How does an antibody hold a surface where arginine, lysine and aspartate lie among small hydrophobic side chains and a run of prolines? Charges need partners, and greasy patches need covering without burying a charge unpaired. This is the problem posed by ferrous iron transport protein A from Curtobacterium. Structures and binding effects here are computed predictions, with no experimental measurements behind them.

The target: MTDPDLPTTGPSQAALARARALAALDGAELGDRLVVRAHDGDGARDALGELTDRTADTVTIATRRGPVTVRRSDVVAAKPVPPPPPRRARRSEVEPSS

The starting antibody Fv: VH: QVQLQESGPGLVKPSETLSLTCTVSGGSISSGRYIWGWIRQPPGKGLEWIGSIYSSGSTDYNPSLKSRVTISVDTSKNQFSLKMNSMTAADTAVYYCARDIEGYFSDEGGGYGVIFGYWGQGTLVTVSS VL: QSALTQPPSVSGAPGQRVAISCTGSSANGGEFGFVHWYQQLPRTAPKLLIYGDNQRPSGVPDRFSGSQSGTSASLVITGLQPEDEADYFCQSTDSTGEAVVFGTGTKVTVL

Folding the sequences together gives this model.
């Protein structure tokens, strides 16, 4: 018996990606590091960085090129990402109290 | 549809500077907010990103090459270019120019995550004494 | 220099499933953004095959799919066809988001 509705015919990869993305954004705390892909006009772009703000309709990601505010309605995909490696935290980067 | 074509010398002597140009047609470098890149591939080997330039003029470079690479744009000629100093035999490769399939965000803050959707055909550069 | 690690080669008969892994190292990054995949047929430029971990550009058959878990991503080809014989490269960013990192490449051979 074959199932004619196997994943090769479903609409669902984009919808699943979006649902997972919104769940990841809703579960994130401020300061969590994320990558978010969102529509922008006729294209799309990524924002990678720390979640710094959210409203009912938006999230704001602090990227290396500045903050990016993304409307939830534009979200295509999102996921948590690992923090960057620590800066070289040698003695020159840490001021001793003595 | 946008098309990219590399041009420049196919042969460069050791210690000299490579200068390549990518000519863009079917679209304008200045009309969108796209990321333009240079990627190379030594014969029989993998892809290595050299650097990217944004329509704003900002650049990002591969840290291992940054000291000897300059990427620039000439909007009047609809071209962007690569200069790479101090060429050695290890720099022999096919050089590709490419463009991101997306744009970057419209406000002053940047997006990133370059996805090279449009590629030139590539040009072989041989470094030989 | 920094690279995402891929197996050098994989093979399968027509109709079979093959999978290609793409793994970052803790120091080198590359696993810190979405993963993209390129197909490179012999003597041609790379062609974008999968982007954003699992999205297919228009014209790419649905037998190509991508996934990611943690610091590892995979390209899966089901129903392998002779024309799928090519080199495949993954791509992501380093931990800063400033540098593009390619994988080491995988040759797919169709038996």
């Amino acid at each position: 018996m074959t199932d004619p509705d196997l994943p090769t015919t479903g609409p669902s990869q984009a919808a699943l990606a979006r649902a997972r993305a919104l769940a990841a954004l809703d579960g994130a705390e401020l300061g969590d590091r994320l990558v978010v892909r969102a529509h922008d006009g006729d294209g799309a772009r990524d924002a990678l960085g720390e979640l710094t703000d959210r409203t009912a309709d938006t999230v704001t990601i602090a990227t290396r090129r500045g903050p990016v505010t993304v409307r939830r309605s534009d979200v295509v995909a999102a996921k948590p990402v690992p923090p960057p490696p620590p800066r070289r935290a040698r003695r020159s980067e840490v001021e001793p109290s003595s | 549809q946008v098309q990219l074509q590399e041009s420049g010398p196919g042969l460069v002597k050791p210690s000299e500077t490579l200068s390549l140009t990518c000519t863009v047609s079917g679209g304008s470098i200045s009309s969108g907010r796209y990321i333009w890149g240079w990627i190379r591939q030594p014969p029989g080997k993998g892809l290595e990103w050299i650097g990217s330039i944004y329509s704003s003029g900002s650049t990002d470079y591969n840290p291992s090459l940054k000291s000897r690479v300059t990427i620039s744009v000439d909007t009047s000629k609809n071209q962007f270019s690569l200069k790479m100093n101090s060429m050695t035999a290890a720099d022999t490769a096919v050089y590709y120019c490419a463009r991101d399939i997306e744009g970057y965000f419209s406000d002053e803050g940047g997006g990133y995550g370059v996805i090279f959707g449009y590629w030139g055909q590539g040009t072989l550069v041989t470094v030989s004494s | 220099q920094s690279a995402l690690t891929q197996p050098p080669s994989v093979s399968g008969a027509p109709g079979q499933r093959v999978a290609i892994s793409c793994t970052g190292s803790s120091a080198n990054g590359g696993e810190f953004g979405f993963v993209h995949w390129y197909q490179q047929l012999p003597r041609t430029a790379p062609k974008l095959l999968i982007y954003g971990d699992n999205q297919r550009p228009s014209g790419v058959p649905d037998r190509f799919s991508g996934s990611q878990s943690g610091t590892s991503a995979s390209l899966v080809i089901t129903g392998l066809q002779p024309e799928d014989e090519a080199d495949y490269f993954c791509q992501s960013t380093d931990s800063t988001g400033e540098a593009v990192v390619f994988g080491t490449g995988t040759k797919v051979t169709v038996l």

Numbering is sequential along each chain. Residues marked heavy or light belong to the antibody, and all others to the target. Each mutant is compared with the template, the best design so far.

Does heavy Ser106 to Thr, with light Gly97 to Ala, hurt or help binding?

Prediction: It helps greatly, and this mutant becomes the template. Heavy Ser106 has no steady contact, whereas threonine hydrogen-bonds to Asp40 and Arg45. Light Gly97 grazes Leu48, and alanine loses that touch. The pose shifts, adding a hydrogen bond from the heavy Gly113 backbone to Arg37 and a salt bridge from light Glu31 to Arg33. Threonine's branching may steady the loop, but neither change is tested alone here.

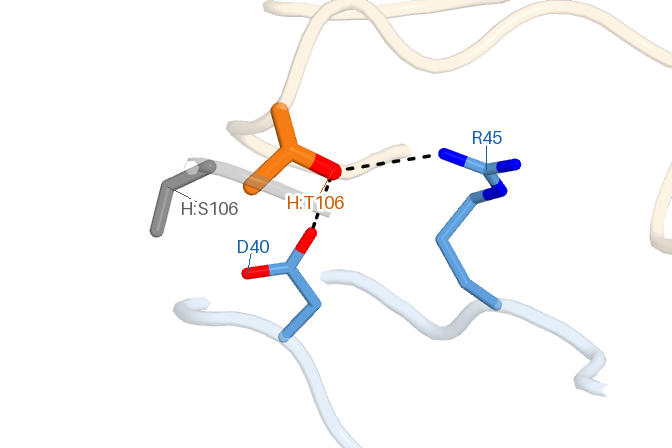
Heavy Ser106 to Thr beside Asp40 and Arg45, with the old side chain gray, the new one orange and the target's residues blue. Here and below, any dashes link polar atoms that lie close in one sampled model; the description keeps to bonds found in a majority of the models.

Is binding worse or better with light Gln55 to Glu?

Prediction: Much worse. The glutamine packs against Thr9, while glutamate only brushes Gln13, Ala17 and Val76. None of these can balance a negative charge, which may explain the loss. The pose moves, and heavy Asp60 loses its salt bridge to Arg65.

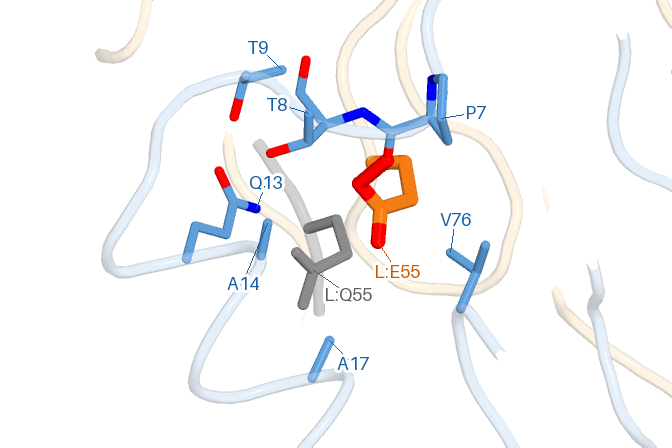
Light Gln55 to Glu near Thr9, Gln13, Ala17 and Val76.

Would heavy Ile115 to Ser, with light Pro57 to Arg, be a gain or a loss?

Prediction: A large loss. The isoleucine grazes Arg37 and the proline rests on Pro7, but neither replacement keeps a steady contact. In the shifted pose, light Arg56 lets go of Gln13. A new salt bridge between heavy Arg33 and Asp40 apparently cannot compensate.

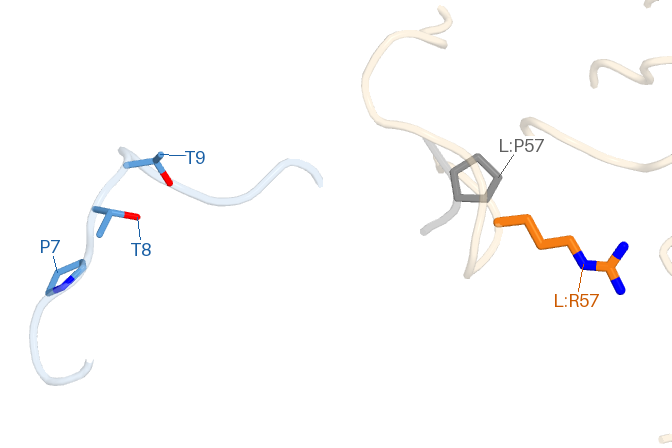
Light Pro57 to Arg, shown with Pro7, Thr8 and Thr9.

Would heavy Phe105 to Leu, with light Asp53 to Ser, strengthen the grip?

Prediction: No, it weakens it sharply, and no reliable pose emerges. In the template, heavy Phe105 lies against Asp40, Gly41 and Asp42, and light Asp53 forms a salt bridge with Lys79. Leucine lacks the flat ring and serine lacks the charge, so either could be responsible.

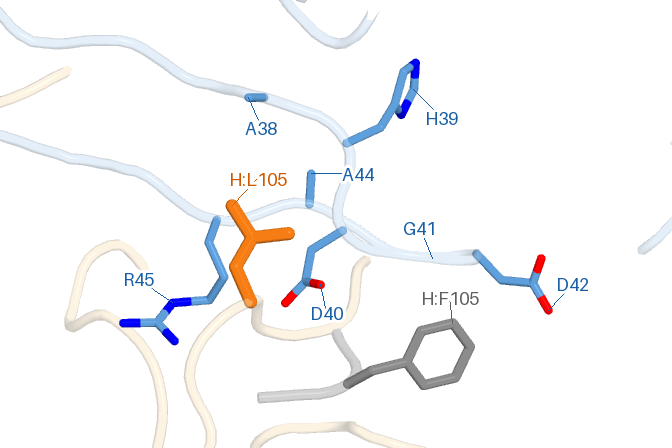
Heavy Phe105 to Leu, overlaid on the template's pose near Asp40, Gly41 and Asp42.

Does heavy Ile101 to Leu, with light Phe34 to Tyr, hurt or help?

Prediction: It hurts badly, leaving the placement uncertain. Heavy Ile101 packs against Pro7, and light Phe34 sits among Val35, Arg37, Asp46, Ala77 and Lys79. So closely surrounded a ring may have no room for a hydroxyl, although the leucine could also disturb its own loop.

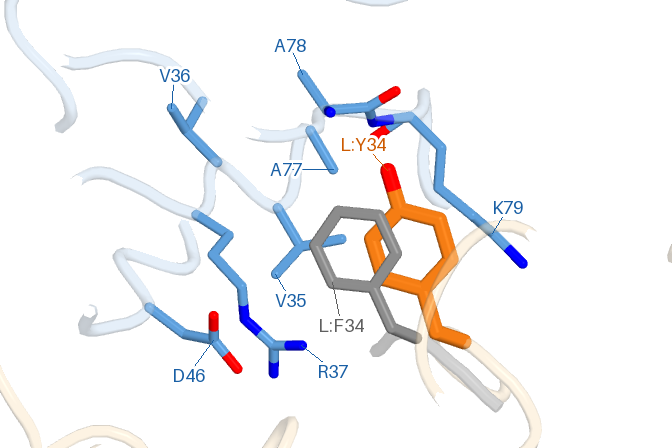
Light Phe34 to Tyr among Val35, Arg37, Asp46, Ala77 and Lys79.

Is binding worse or better with heavy Tyr104 to Ser and light Arg56 to Asp?

Prediction: Far worse, with no dependable model of the complex. Heavy Tyr104 covers Asp40 in the template, while light Arg56 packs against Gln13 and hydrogen-bonds to it through its backbone. Both replacements are shorter and one reverses a charge, plausibly loosening two parts of the interface at once.

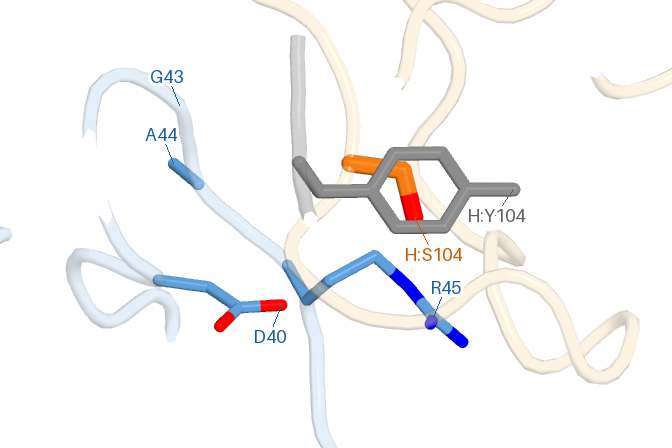
Heavy Tyr104 to Ser, placed on the template's pose beside Asp40, Ala44 and Arg45.

Would heavy Glu102 to Ser, with heavy Gly109 to Pro, be a gain or a loss?

Prediction: A loss. The glutamate packs on Leu6 and pairs with Arg37, whereas serine hydrogen-bonds to the Ala44 backbone. The glycine skims Arg45 and Arg65, and proline only Arg65. Heavy Gly113 also loses its bond to Arg37. Leaving that arginine without these partners is a likely cost, though proline may contribute.

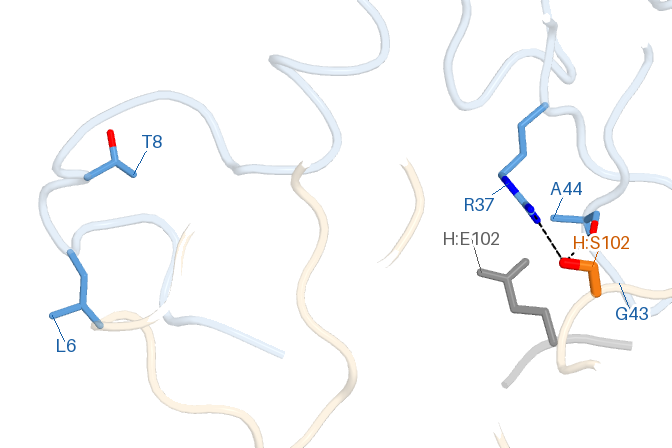
Heavy Glu102 to Ser near Leu6, Arg37 and Ala44.

Would light Asn28 to Ile, with light Phe34 to Lys, tighten the hold?

Prediction: No, it loosens it severely, and no trustworthy pose is found. The asparagine merely grazes Pro85, so suspicion falls on replacing the well-packed ring. Lysine would put a positive charge near Arg37 and Lys79, and would probably fit poorly against Val35 and Ala77.

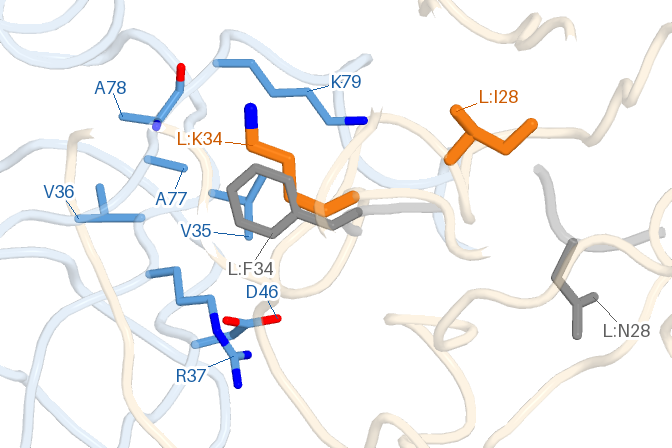
Light Phe34 to Lys and light Asn28 to Ile, laid onto the template's pose with Val35, Arg37, Ala77 and Lys79.

Does light Tyr51 to Ser, with light Pro57 to Ile, hurt or help?

Prediction: It hurts. The framework tyrosine packs on Thr9 and hydrogen-bonds to its backbone, and the proline meets Pro7. Neither replacement holds this stretch, serine probably being too short to reach. The salt bridges from heavy Glu102 to Arg37 and light Asp53 to Lys79 also disappear.

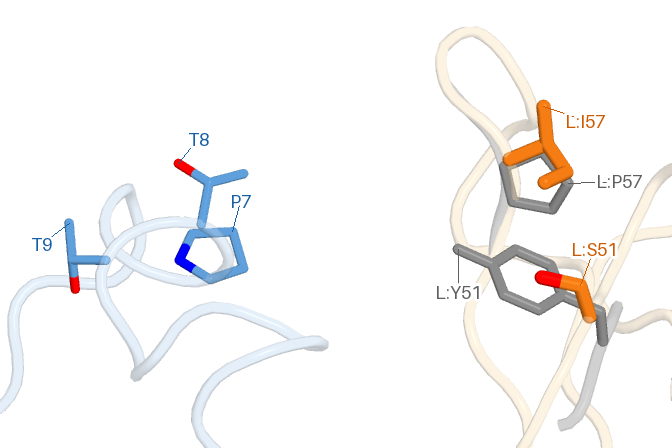
Light Tyr51 to Ser and light Pro57 to Ile beside Pro7, Thr8 and Thr9.

Is binding worse or better with heavy Gly111 to Pro and light Phe32 to Tyr?

Prediction: Better, and both changes enter the template. The glycine has no steady contact and proline just reaches Arg65, while either ring at light 32 only brushes Leu48 and Val81. These touches explain little, but heavy Glu108 gains a salt bridge with Arg45. Proline may stiffen that loop in a useful shape, though the credit cannot be divided.

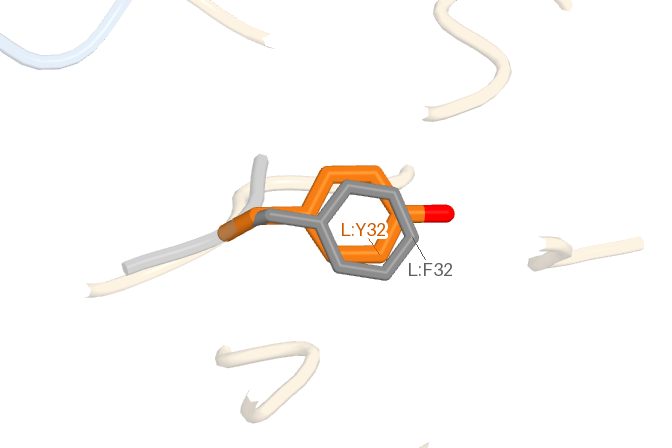
Light Phe32 to Tyr, with no target residue close enough to be drawn.

Would heavy Gly113 to Ala be a gain or a loss?

Prediction: A large loss. The glycine backbone hydrogen-bonds to Arg37, and alanine trades this for packing against Asp46. Light Glu98 also comes away from Arg64. The bond may depend on a close approach or backbone shape that even one methyl group spoils.

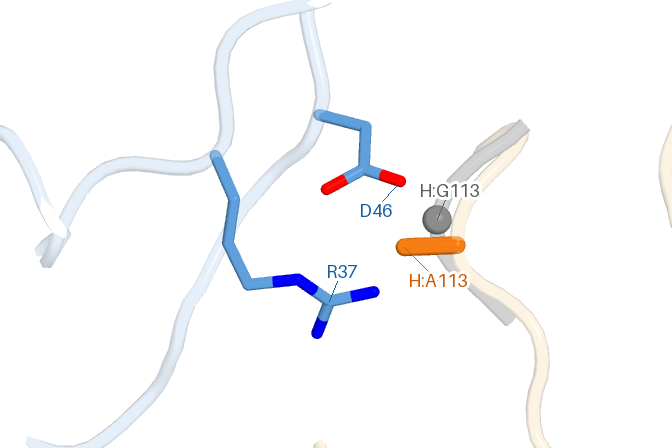
Heavy Gly113 to Ala with Arg37 and Asp46.

Would light Ala97 to Gly strengthen the grip?

Prediction: Yes, and the restored glycine joins the template. Alanine has no steady contact, and glycine again grazes Leu48. The pose shifts so that heavy Tyr112 packs on Asp46 and Ala47 and hydrogen-bonds to the Leu48 backbone, while light Glu31 gives up Arg33, Leu48 and Val81. Removing the methyl may allow this closer seating, which hints that the earlier paired gain owed more to heavy Thr106.

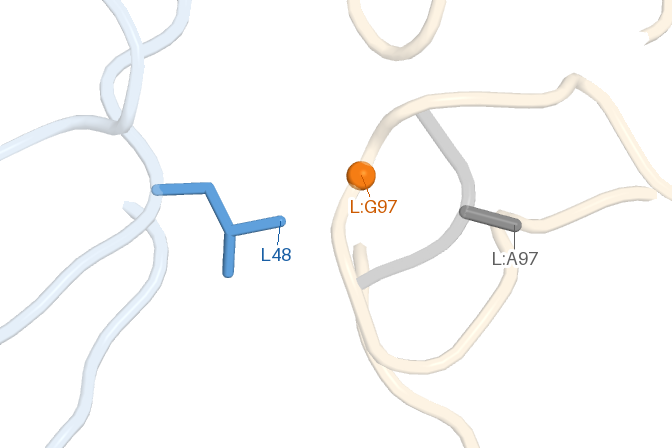
Light Ala97 to Gly beside Leu48, with the alanine-bearing antibody overlaid on the mutant's pose.

Does light Phe34 to Val, with light Asn54 to Thr, hurt or help?

Prediction: It hurts greatly, and the pose becomes unreliable. The ring now touches Val35, Val36, Arg37, Asp46, Ala77 and Ala78, a span valine is unlikely to fill. The asparagine's hydrogen bond to Gln13 is also at stake.

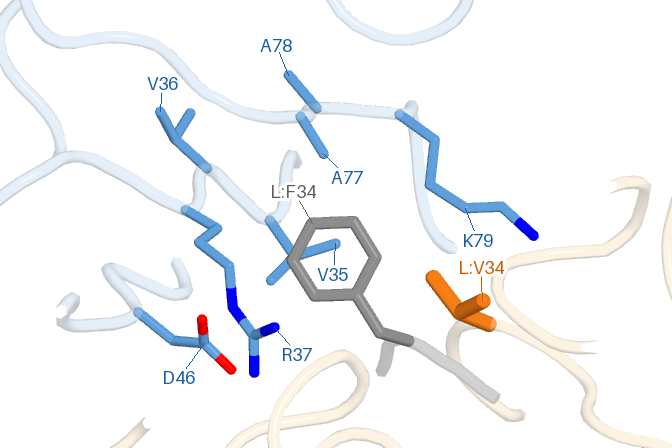
Light Phe34 to Val among Val35, Val36, Arg37, Asp46, Ala77 and Ala78.

Is binding worse or better with light Gly30 to Asn and light Tyr32 to Ile?

Prediction: Much worse. The tyrosine packs against Pro82, but isoleucine only skims Arg33, Leu48 and Pro82. As the pose shifts, asparagine takes up packing on Pro82, where glycine had no steady contact. Aromatic rings pair well with proline, and this seems a poor substitute.

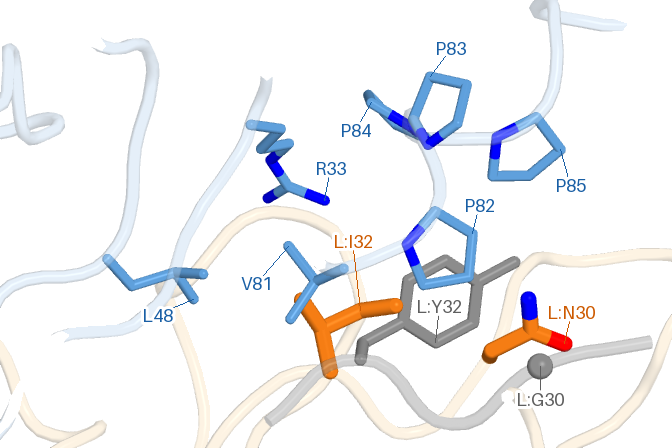
Light Tyr32 to Ile and light Gly30 to Asn near Arg33, Leu48 and Pro82.

Would heavy Tyr54 to Asp, with heavy Ile115 to Asn, be a gain or a loss?

Prediction: A large loss. Neither residue at heavy 54 holds the target, and asparagine loses only isoleucine's faint touch on Arg37, so direct contacts explain little. The original side chains may support the loops, since the pose moves, heavy Asp60 leaves Arg65 and heavy Tyr112 loses its bond to Leu48.

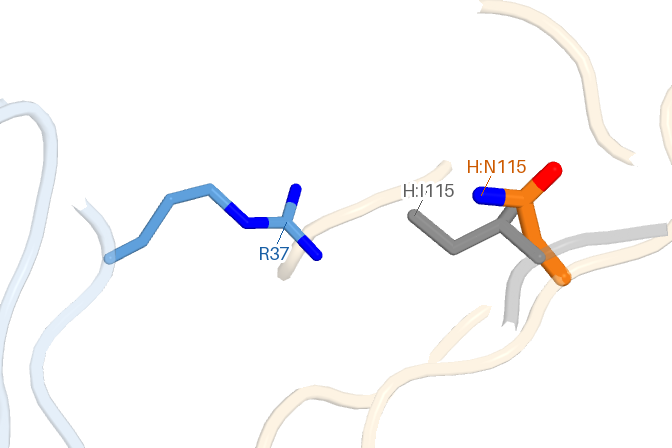
Heavy Ile115 to Asn, shown with Arg37.

Would light Tyr32 to Phe, with light Ser95 to Leu, tighten the hold?

Prediction: No, it weakens it greatly. Phenylalanine leaves Pro82 and only grazes Lys79 and Val81. Leucine keeps serine's backbone bond to Arg33 but packs on Pro82 and Pro85 instead of Pro84 and Pro85. Its bulk may displace the ring and drive the shift in pose, which again costs heavy Asp60 its salt bridge and heavy Tyr112 its hydrogen bond.

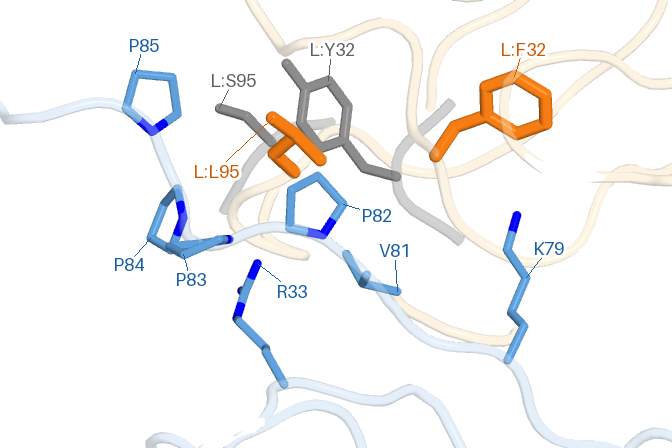
Light Ser95 to Leu and light Tyr32 to Phe near Arg33, Lys79, Pro82, Pro84 and Pro85.

The best design overall carries heavy Ser106 to Thr, heavy Gly111 to Pro and light Phe32 to Tyr. It is predicted to bind far better than the start, with a confidently modelled interface, although heavy Thr106 is no longer among its main contacts.

Its sequence: VH: QVQLQESGPGLVKPSETLSLTCTVSGGSISSGRYIWGWIRQPPGKGLEWIGSIYSSGSTDYNPSLKSRVTISVDTSKNQFSLKMNSMTAADTAVYYCARDIEGYFTDEGGPYGVIFGYWGQGTLVTVSS VL: QSALTQPPSVSGAPGQRVAISCTGSSANGGEYGFVHWYQQLPRTAPKLLIYGDNQRPSGVPDRFSGSQSGTSASLVITGLQPEDEADYFCQSTDSTGEAVVFGTGTKVTVL

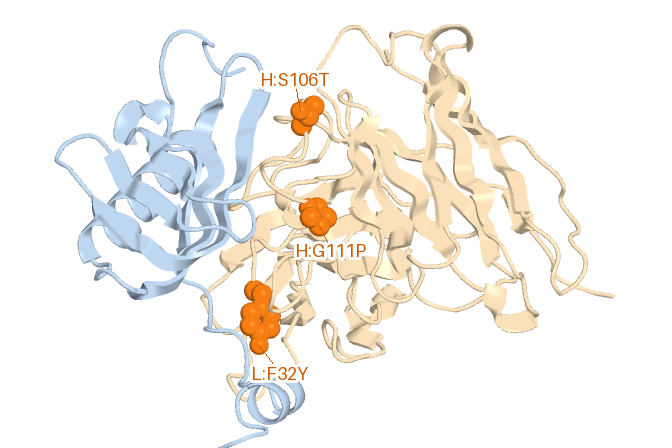
The whole final complex, with the target pale blue, the antibody pale orange and side chains that differ from the start as orange spheres.

What does this target want from a binder?

The predictions favor acidic partners for its arginines: heavy Asp60 for Arg65, heavy Glu102 for Arg37, heavy Glu108 for Arg45 and, in the final pose, light Asp53 for Arg20. They also favor aromatic cover, with light Phe34 over the strands around Val35 and Ala77, light Tyr32 on Pro82, heavy Tyr104 and heavy Phe105 on Ala44 and Arg45, and heavy Tyr112 along Asp46 to Leu48. Neutral amides at light 54 and 55 suit Gln13, while glycine at heavy 113 and light 97 appears to let the loops settle.

The clearest things to avoid, each tested alone, are glutamate at light 55 and alanine at heavy 113 or light 97. Paired changes also argue, less directly, against replacing light Phe34 or light Pro57, making heavy Ile115 polar, enlarging light Ser95, or shrinking the aromatic side chains that meet the target.